Engineer: The target is a YqcC-like domain-containing protein from Pseudoalteromonas.

Target sequence: MSHAQYQAVYTLLKELEAVLRIAKLWQSESIEAEKLNSTAPFCCDVMTFEQWLQFVFIPKMSLMIEQGMALPANMSIAPMAEMSFATHPQYSQILSLLTKLDESLQKN

Starting minibinder: SLTKEEIIEKELKNHVDFFIKIFKAKLEKYGKSMTIEEILETKKKMKDDMIKFFNLMVQLYFLQRN

Folding the sequences together gives this model.
Amino acid sequence: MSHAQYQAVYTLLKELEAVLRIAKLWQSESIEAEKLNSTAPFCCDVMTFEQWLQFVFIPKMSLMIEQGMALPANMSIAPMAEMSFATHPQYSQILSLLTKLDESLQKN
Amino acid sequence: SLTKEEIIEKELKNHVDFFIKIFKAKLEKYGKSMTIEEILETKKKMKDDMIKFFNLMVQLYFLQRN
Repeated sequence: MSHAQYQAVYTLLKELEAVLRIAKLWQSESIEAEKLNSTAPFCCDVMTFEQWLQFVFIPKMSLMIEQGMALPANMSIAPMAEMSFATHPQYSQILSLLTKLDESLQKN
Repeated sequence: SLTKEEIIEKELKNHVDFFIKIFKAKLEKYGKSMTIEEILETKKKMKDDMIKFFNLMVQLYFLQRN
């Protein structure tokens, strides 16, 4: 993975955090450590999608970039925005960023 | 406490229930205007997207930092 691709993804992650903060979907409270370190790999029943973005997705992707690790390929997270934020005033901004993230990691 | 296999089965069930809920909601909103072929294509697209999301969640869950 090129340095330019890492920088592009990192920029999108920062923009995603900023939009989530403006949207009031970024919580100030930490999440329970048991939810993060649970033996349950999927988290669907223990946190919301916006919590998963804040506490799992953004930190883990940022860590992989910082350590030069291979990023996930062919992911599809943008569809989750419709389920989670379809009536939210910032829906189109959030959807745009998640779509760009999905597209940035597609293999050609 | 649950075994690794029981945890995986529970989480897979949650994903399937989530998929069924979303698909039903889409059919309630748009299904009257859709052909059967459009409905089946929507189901396939949503299934493929949910598989990709599931794979991502597994990858991120097992990533450890220190």

Analyst: Every structure and binding effect here is computed rather than measured, so each is a plausible guess.

Engineer: Binder K26 forms a salt bridge with target E82, while Q64, in the binder's tail, has no steady partner. Does K26N+Q64W hurt binding?

Analyst: Yes, predicted binding suffers, so the starting design remains the current lead. The mutant cannot be placed reliably on the target. Either the missing charge or the bulky tryptophan could be responsible.

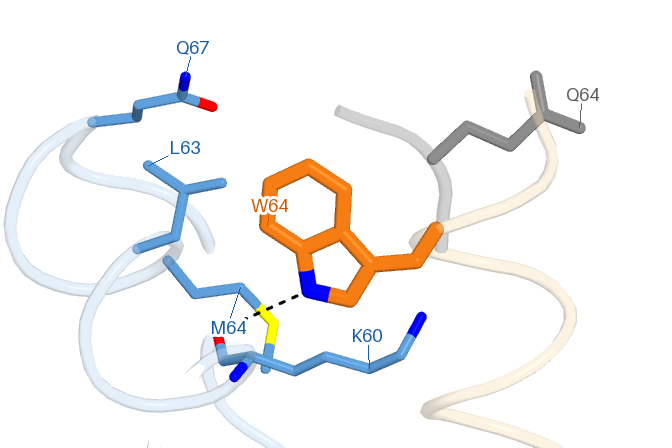
Q64W near target K60, L63, M64 and Q67, with the old side chain gray, the new one orange and target residues blue. In every panel, a dashed line is a polar contact in that particular model; the discussion ignores those that don't recur across predictions.

Engineer: E11, in the binder's first helix, rests against target A40 and P41. Is E11D something I'd regret ordering?

Analyst: Not really; predicted binding is about the same, and the edit is left out. The shorter aspartate touches target P41 and F42, and keeping the charge probably makes this an even trade.

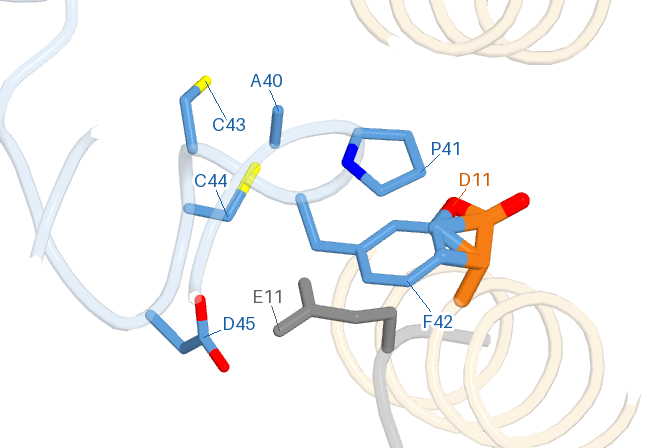
E11D beside the target stretch from A40 to D45.

Engineer: Describe how E11M, replacing that same glutamate by target A40 and P41, binds compared with the current lead.

Analyst: It is predicted to bind more tightly and becomes the current lead. Methionine lies against target T39, and binder N14 and F18 gain contacts along the same loop, though some others are lost. An uncharged, flexible side chain may suit this loop better than either acid.

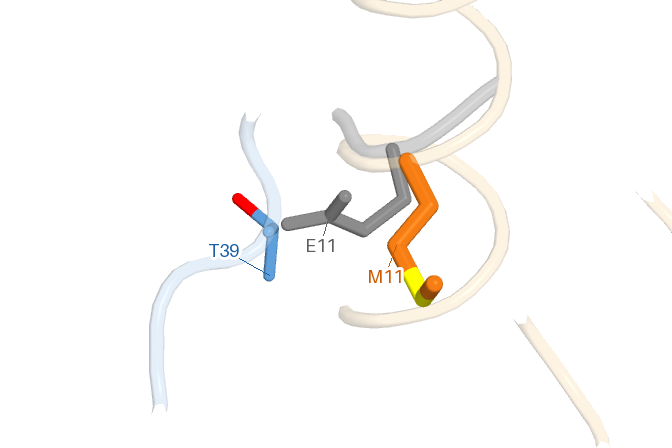
E11M by target T39, with the old binder laid onto the new pose.

Engineer: M57, in the binder's second helix, only grazes target P41, F42 and W52, and binder Q64 has no lasting contact. Does M57D+Q64R hurt binding?

Analyst: No, it is predicted to help, and both edits join the current lead. D57 hydrogen-bonds to the backbone of target F42, while R64 stays free. Binder H15 and F53 now meet target P41, although the salt bridge to target E82 goes. A carboxylate accepting a backbone hydrogen bond is a plausible benefit, but the edits' effects cannot be separated.

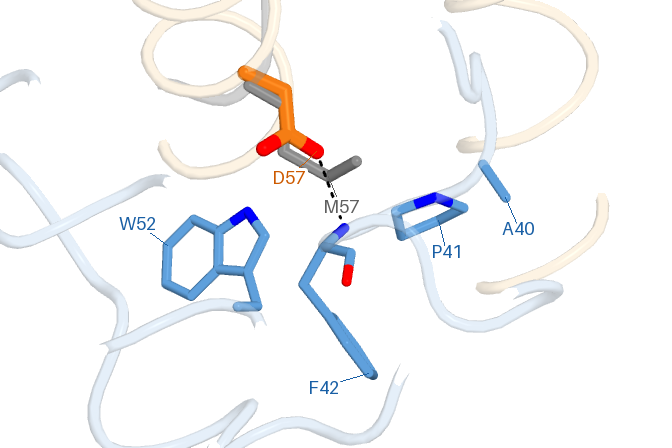
M57D among target A40, P41, F42 and W52.

Engineer: Binder L60, in the second helix, leans on target F57 and K60, and its backbone hydrogen-bonds to that lysine. Would I regret ordering L60Q?

Analyst: Probably; predicted binding gets far worse, so leucine stays. No dependable pose emerges, but a polar amide likely makes a poor substitute for leucine against an aromatic ring.

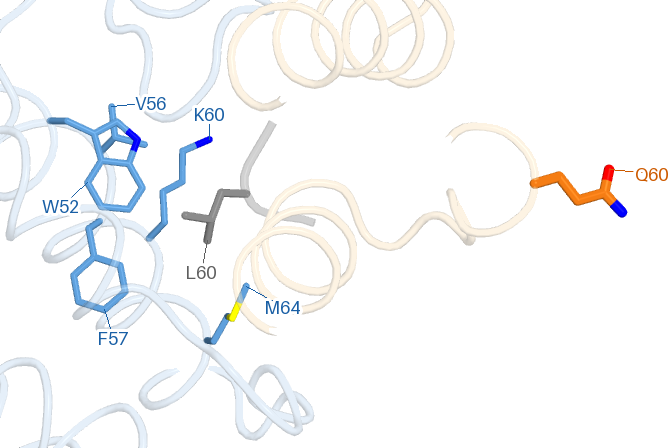
L60Q laid onto the earlier design's pose, near target W52, V56, F57, K60 and M64.

Engineer: Binder E28, in the first helix, makes no consistent contact. How does E28K compare with the current lead?

Analyst: It is expected to bind much as the current lead does, and is not kept. Lysine finds no partner either, which probably explains why reversing the charge matters so little.

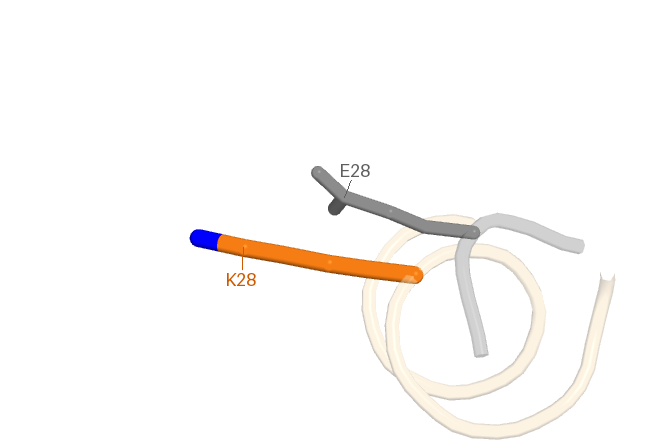
E28K, with no target residue close enough to draw.

Engineer: F18, in the binder's first helix, sits against target P41, F42 and M83, while binder R64 is unengaged. Does F18D+R64A hurt binding?

Analyst: Yes, modelled binding weakens, and both edits are dropped. D18 retains only target P41, and A64 brushes target L63. Binder R65 gains hydrogen bonds to target L36 and N37 but approaches the like charge of target K60. Swapping a ring for an acid on a nonpolar patch is a likely cost, though R64A may contribute.

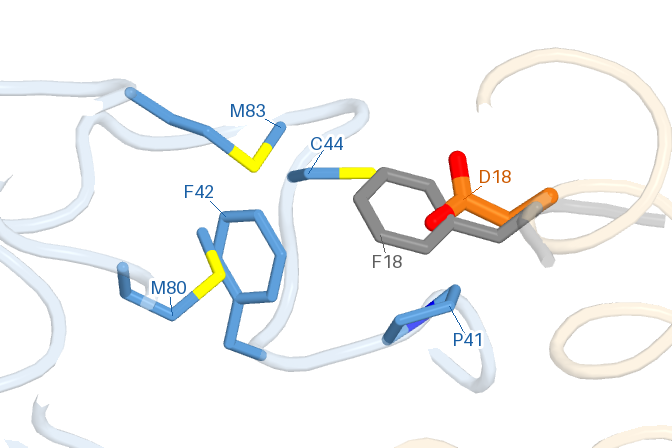
F18D near target P41, F42, C44, M80 and M83.

Engineer: The binder's terminal N66 has no regular partner. Is N66V an order I'd regret?

Analyst: Not really; computed binding is essentially unchanged, and asparagine stays. Valine reaches target K60 and contacts shift around binder F53, but a contact from a presumably mobile chain end may be worth little.

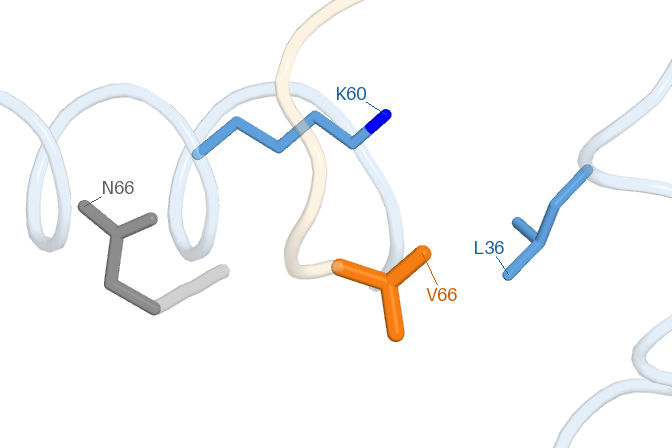
N66V by target L36 and K60, with the old binder laid onto the new pose.

Engineer: Binder H15, in the first helix, lies against target P41. Describe how H15V binds relative to the current lead.

Analyst: It is predicted to bind far more weakly and is discarded. There is no trustworthy pose to inspect. Short, branched valine may fail to cover the proline as a ring can, and it also tends to fit helices poorly.

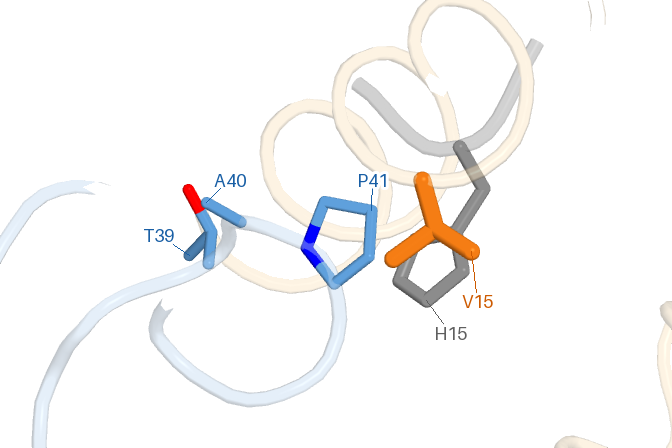
H15V laid onto the earlier design's pose, beside target T39, A40 and P41.

Engineer: Back at binder F18, against target P41, F42 and M83, does F18W hurt binding?

Analyst: No, predicted binding is essentially unchanged, so phenylalanine remains. Tryptophan contacts target P41, M80 and M83. Either aromatic seems able to cover this nonpolar patch, with no reward for extra size.

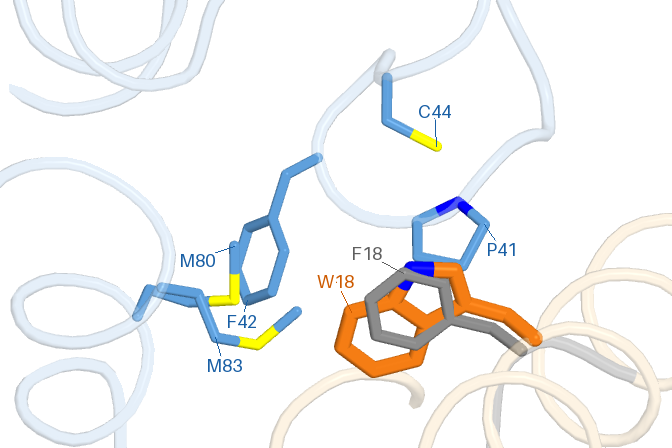
F18W among target P41, F42, C44, M80 and M83.

Engineer: Binder D57 hydrogen-bonds to the backbone of target F42. Is D57P something I'd regret ordering?

Analyst: Probably; expected binding gets far worse, and aspartate stays. Proline holds no stable contact with the target. Beyond removing the hydrogen bond, which the original methionine also lacks, it probably distorts the second helix.

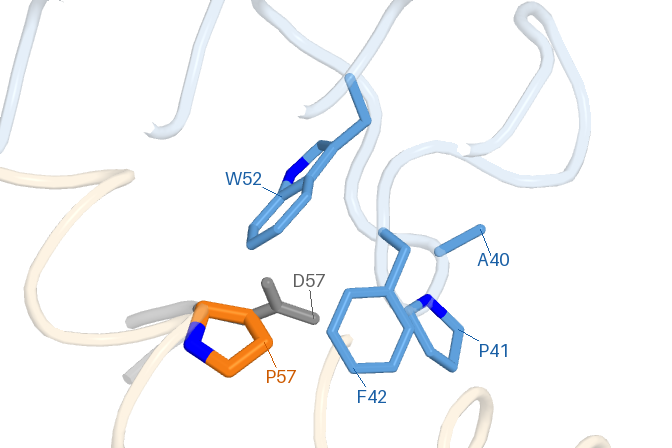
D57P near target A40, P41, F42 and W52.

Engineer: Binder M11 touches target T39, and binder H15 touches target P41. How does M11Y+H15W bind compared with the current lead?

Analyst: Far more weakly, by prediction, so neither edit is kept. Both rings retain those partners, and W15 adds target M80. However, binder D57 and Q59 lose their hydrogen bonds to the target backbone at F42 and A70. The added bulk may shift the second helix, though neither edit can be blamed alone.

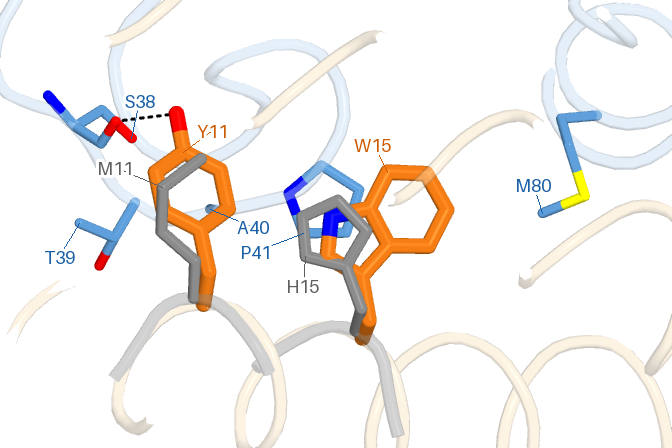
M11Y+H15W beside target S38, T39, A40, P41 and M80.

Engineer: In the first helix, binder N14 hydrogen-bonds to the side chain and backbone of target T39. In the second, D49 hydrogen-bonds to target S76 and touches target P79. Does N14T+D49L hurt binding?

Analyst: No, modelled binding is about level, and the current lead stands. T14 keeps the bond to the target backbone, while L49 touches only target P79. The lost hydrogen bonds may be dispensable, or the edits may offset each other.

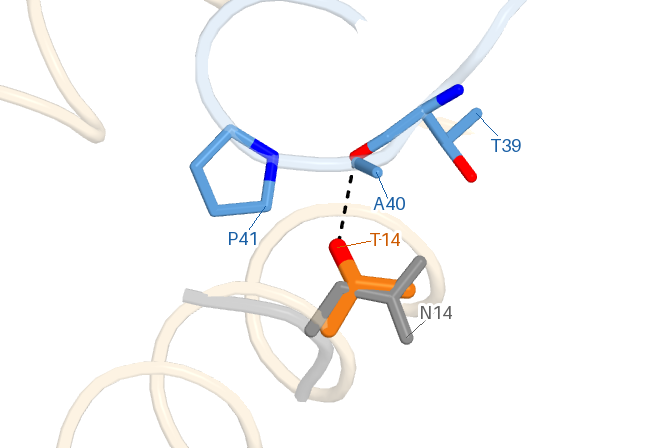
N14T next to target T39, A40 and P41.

Engineer: Binder K10, in the first helix, rests on target T39. Would I regret ordering K10E?

Analyst: Not really; predicted binding hardly moves, and lysine stays. Glutamate keeps that contact and adds a hydrogen bond to target T39, while binder I22 and K52 lose touch with target M83 and N74, respectively. The gain and losses may cancel.

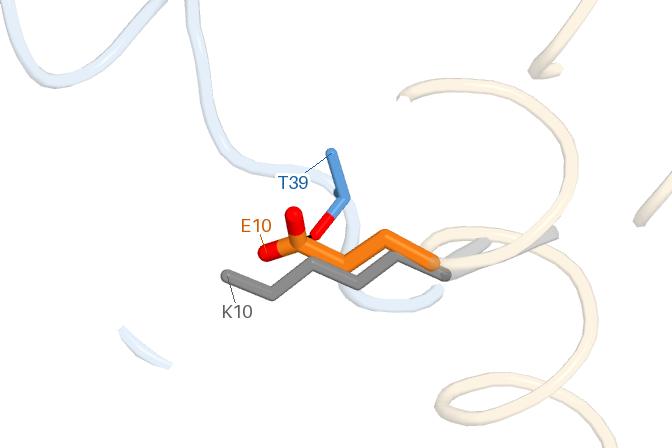
K10E beside target T39.

Engineer: Binder F53, in the second helix, nestles among target P41, F42, W52, I77 and M80. Describe how F53N binds compared with the current lead.

Analyst: It is predicted to bind more tightly and becomes the current lead. Asparagine touches target F42 and S76 and hydrogen-bonds to the latter's backbone, while binder K52 gains target M75. Satisfying a backbone polar group may outweigh the lost hydrophobic contact.

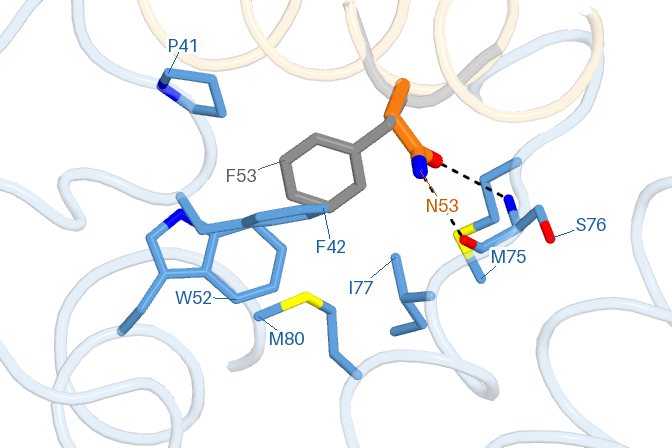
F53N among target P41, F42, W52, S76, I77 and M80.

Engineer: Binder I7, in the first helix, skims target T39, and binder D49 hydrogen-bonds to target S76. Does I7T+D49F hurt binding?

Analyst: Yes, predicted binding falls, and the mutant is set aside. T7 still skims target T39. F49 spreads over target S76, P79 and M80 without the hydrogen bond, while binder F18 and I22 lose target M80 and M83. Since N14T+D49L tolerates losing that bond, crowding by the ring seems likelier, though I7T may matter too.

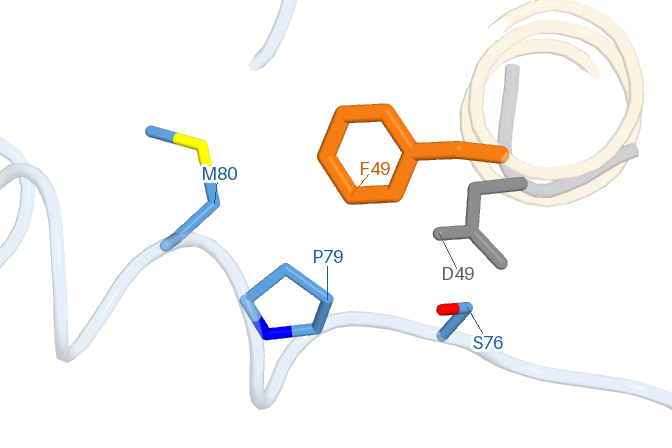
D49F near target S76, P79 and M80.

Engineer: Which design is best overall?

Analyst: The one carrying E11M+F53N+M57D+Q64R, predicted to bind far better than the start.

Final sequence: SLTKEEIIEKMLKNHVDFFIKIFKAKLEKYGKSMTIEEILETKKKMKDDMIKNFNLDVQLYFLRRN

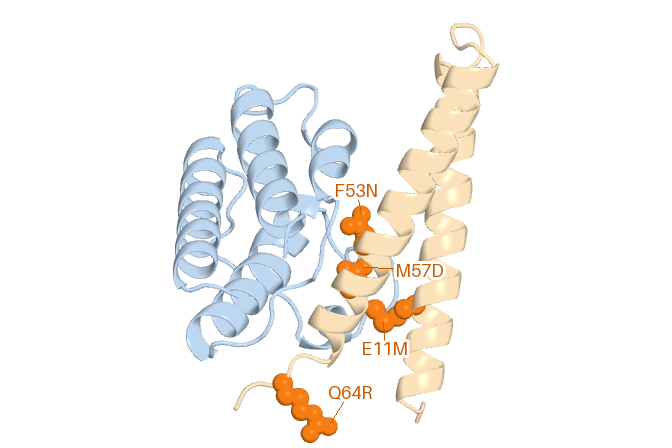
The final complex, with the target pale blue, the binder pale orange and side chains that differ from the start as orange spheres.

Engineer: What does this target want from a binder?

Analyst: The predictions favor small polar side chains that reach the target's backbone: binder N14 to target T39, N53 to target S76 and D57 to target F42, although D57's gain comes paired with Q64R. Around these, they favor methionine at binder position 11, histidine at 15 against target P41, an aromatic at 18 by target P41 and M80, and leucine at 60 near target F57 and K60. Binder positions 10, 28 and 66 tolerate the edits tried.

They disfavor proline at binder position 57, glutamine at 60 and valine at 15. Less certainly, because the evidence comes from paired edits, they also argue against an acid at 18 and large rings at 11, 15 or 49.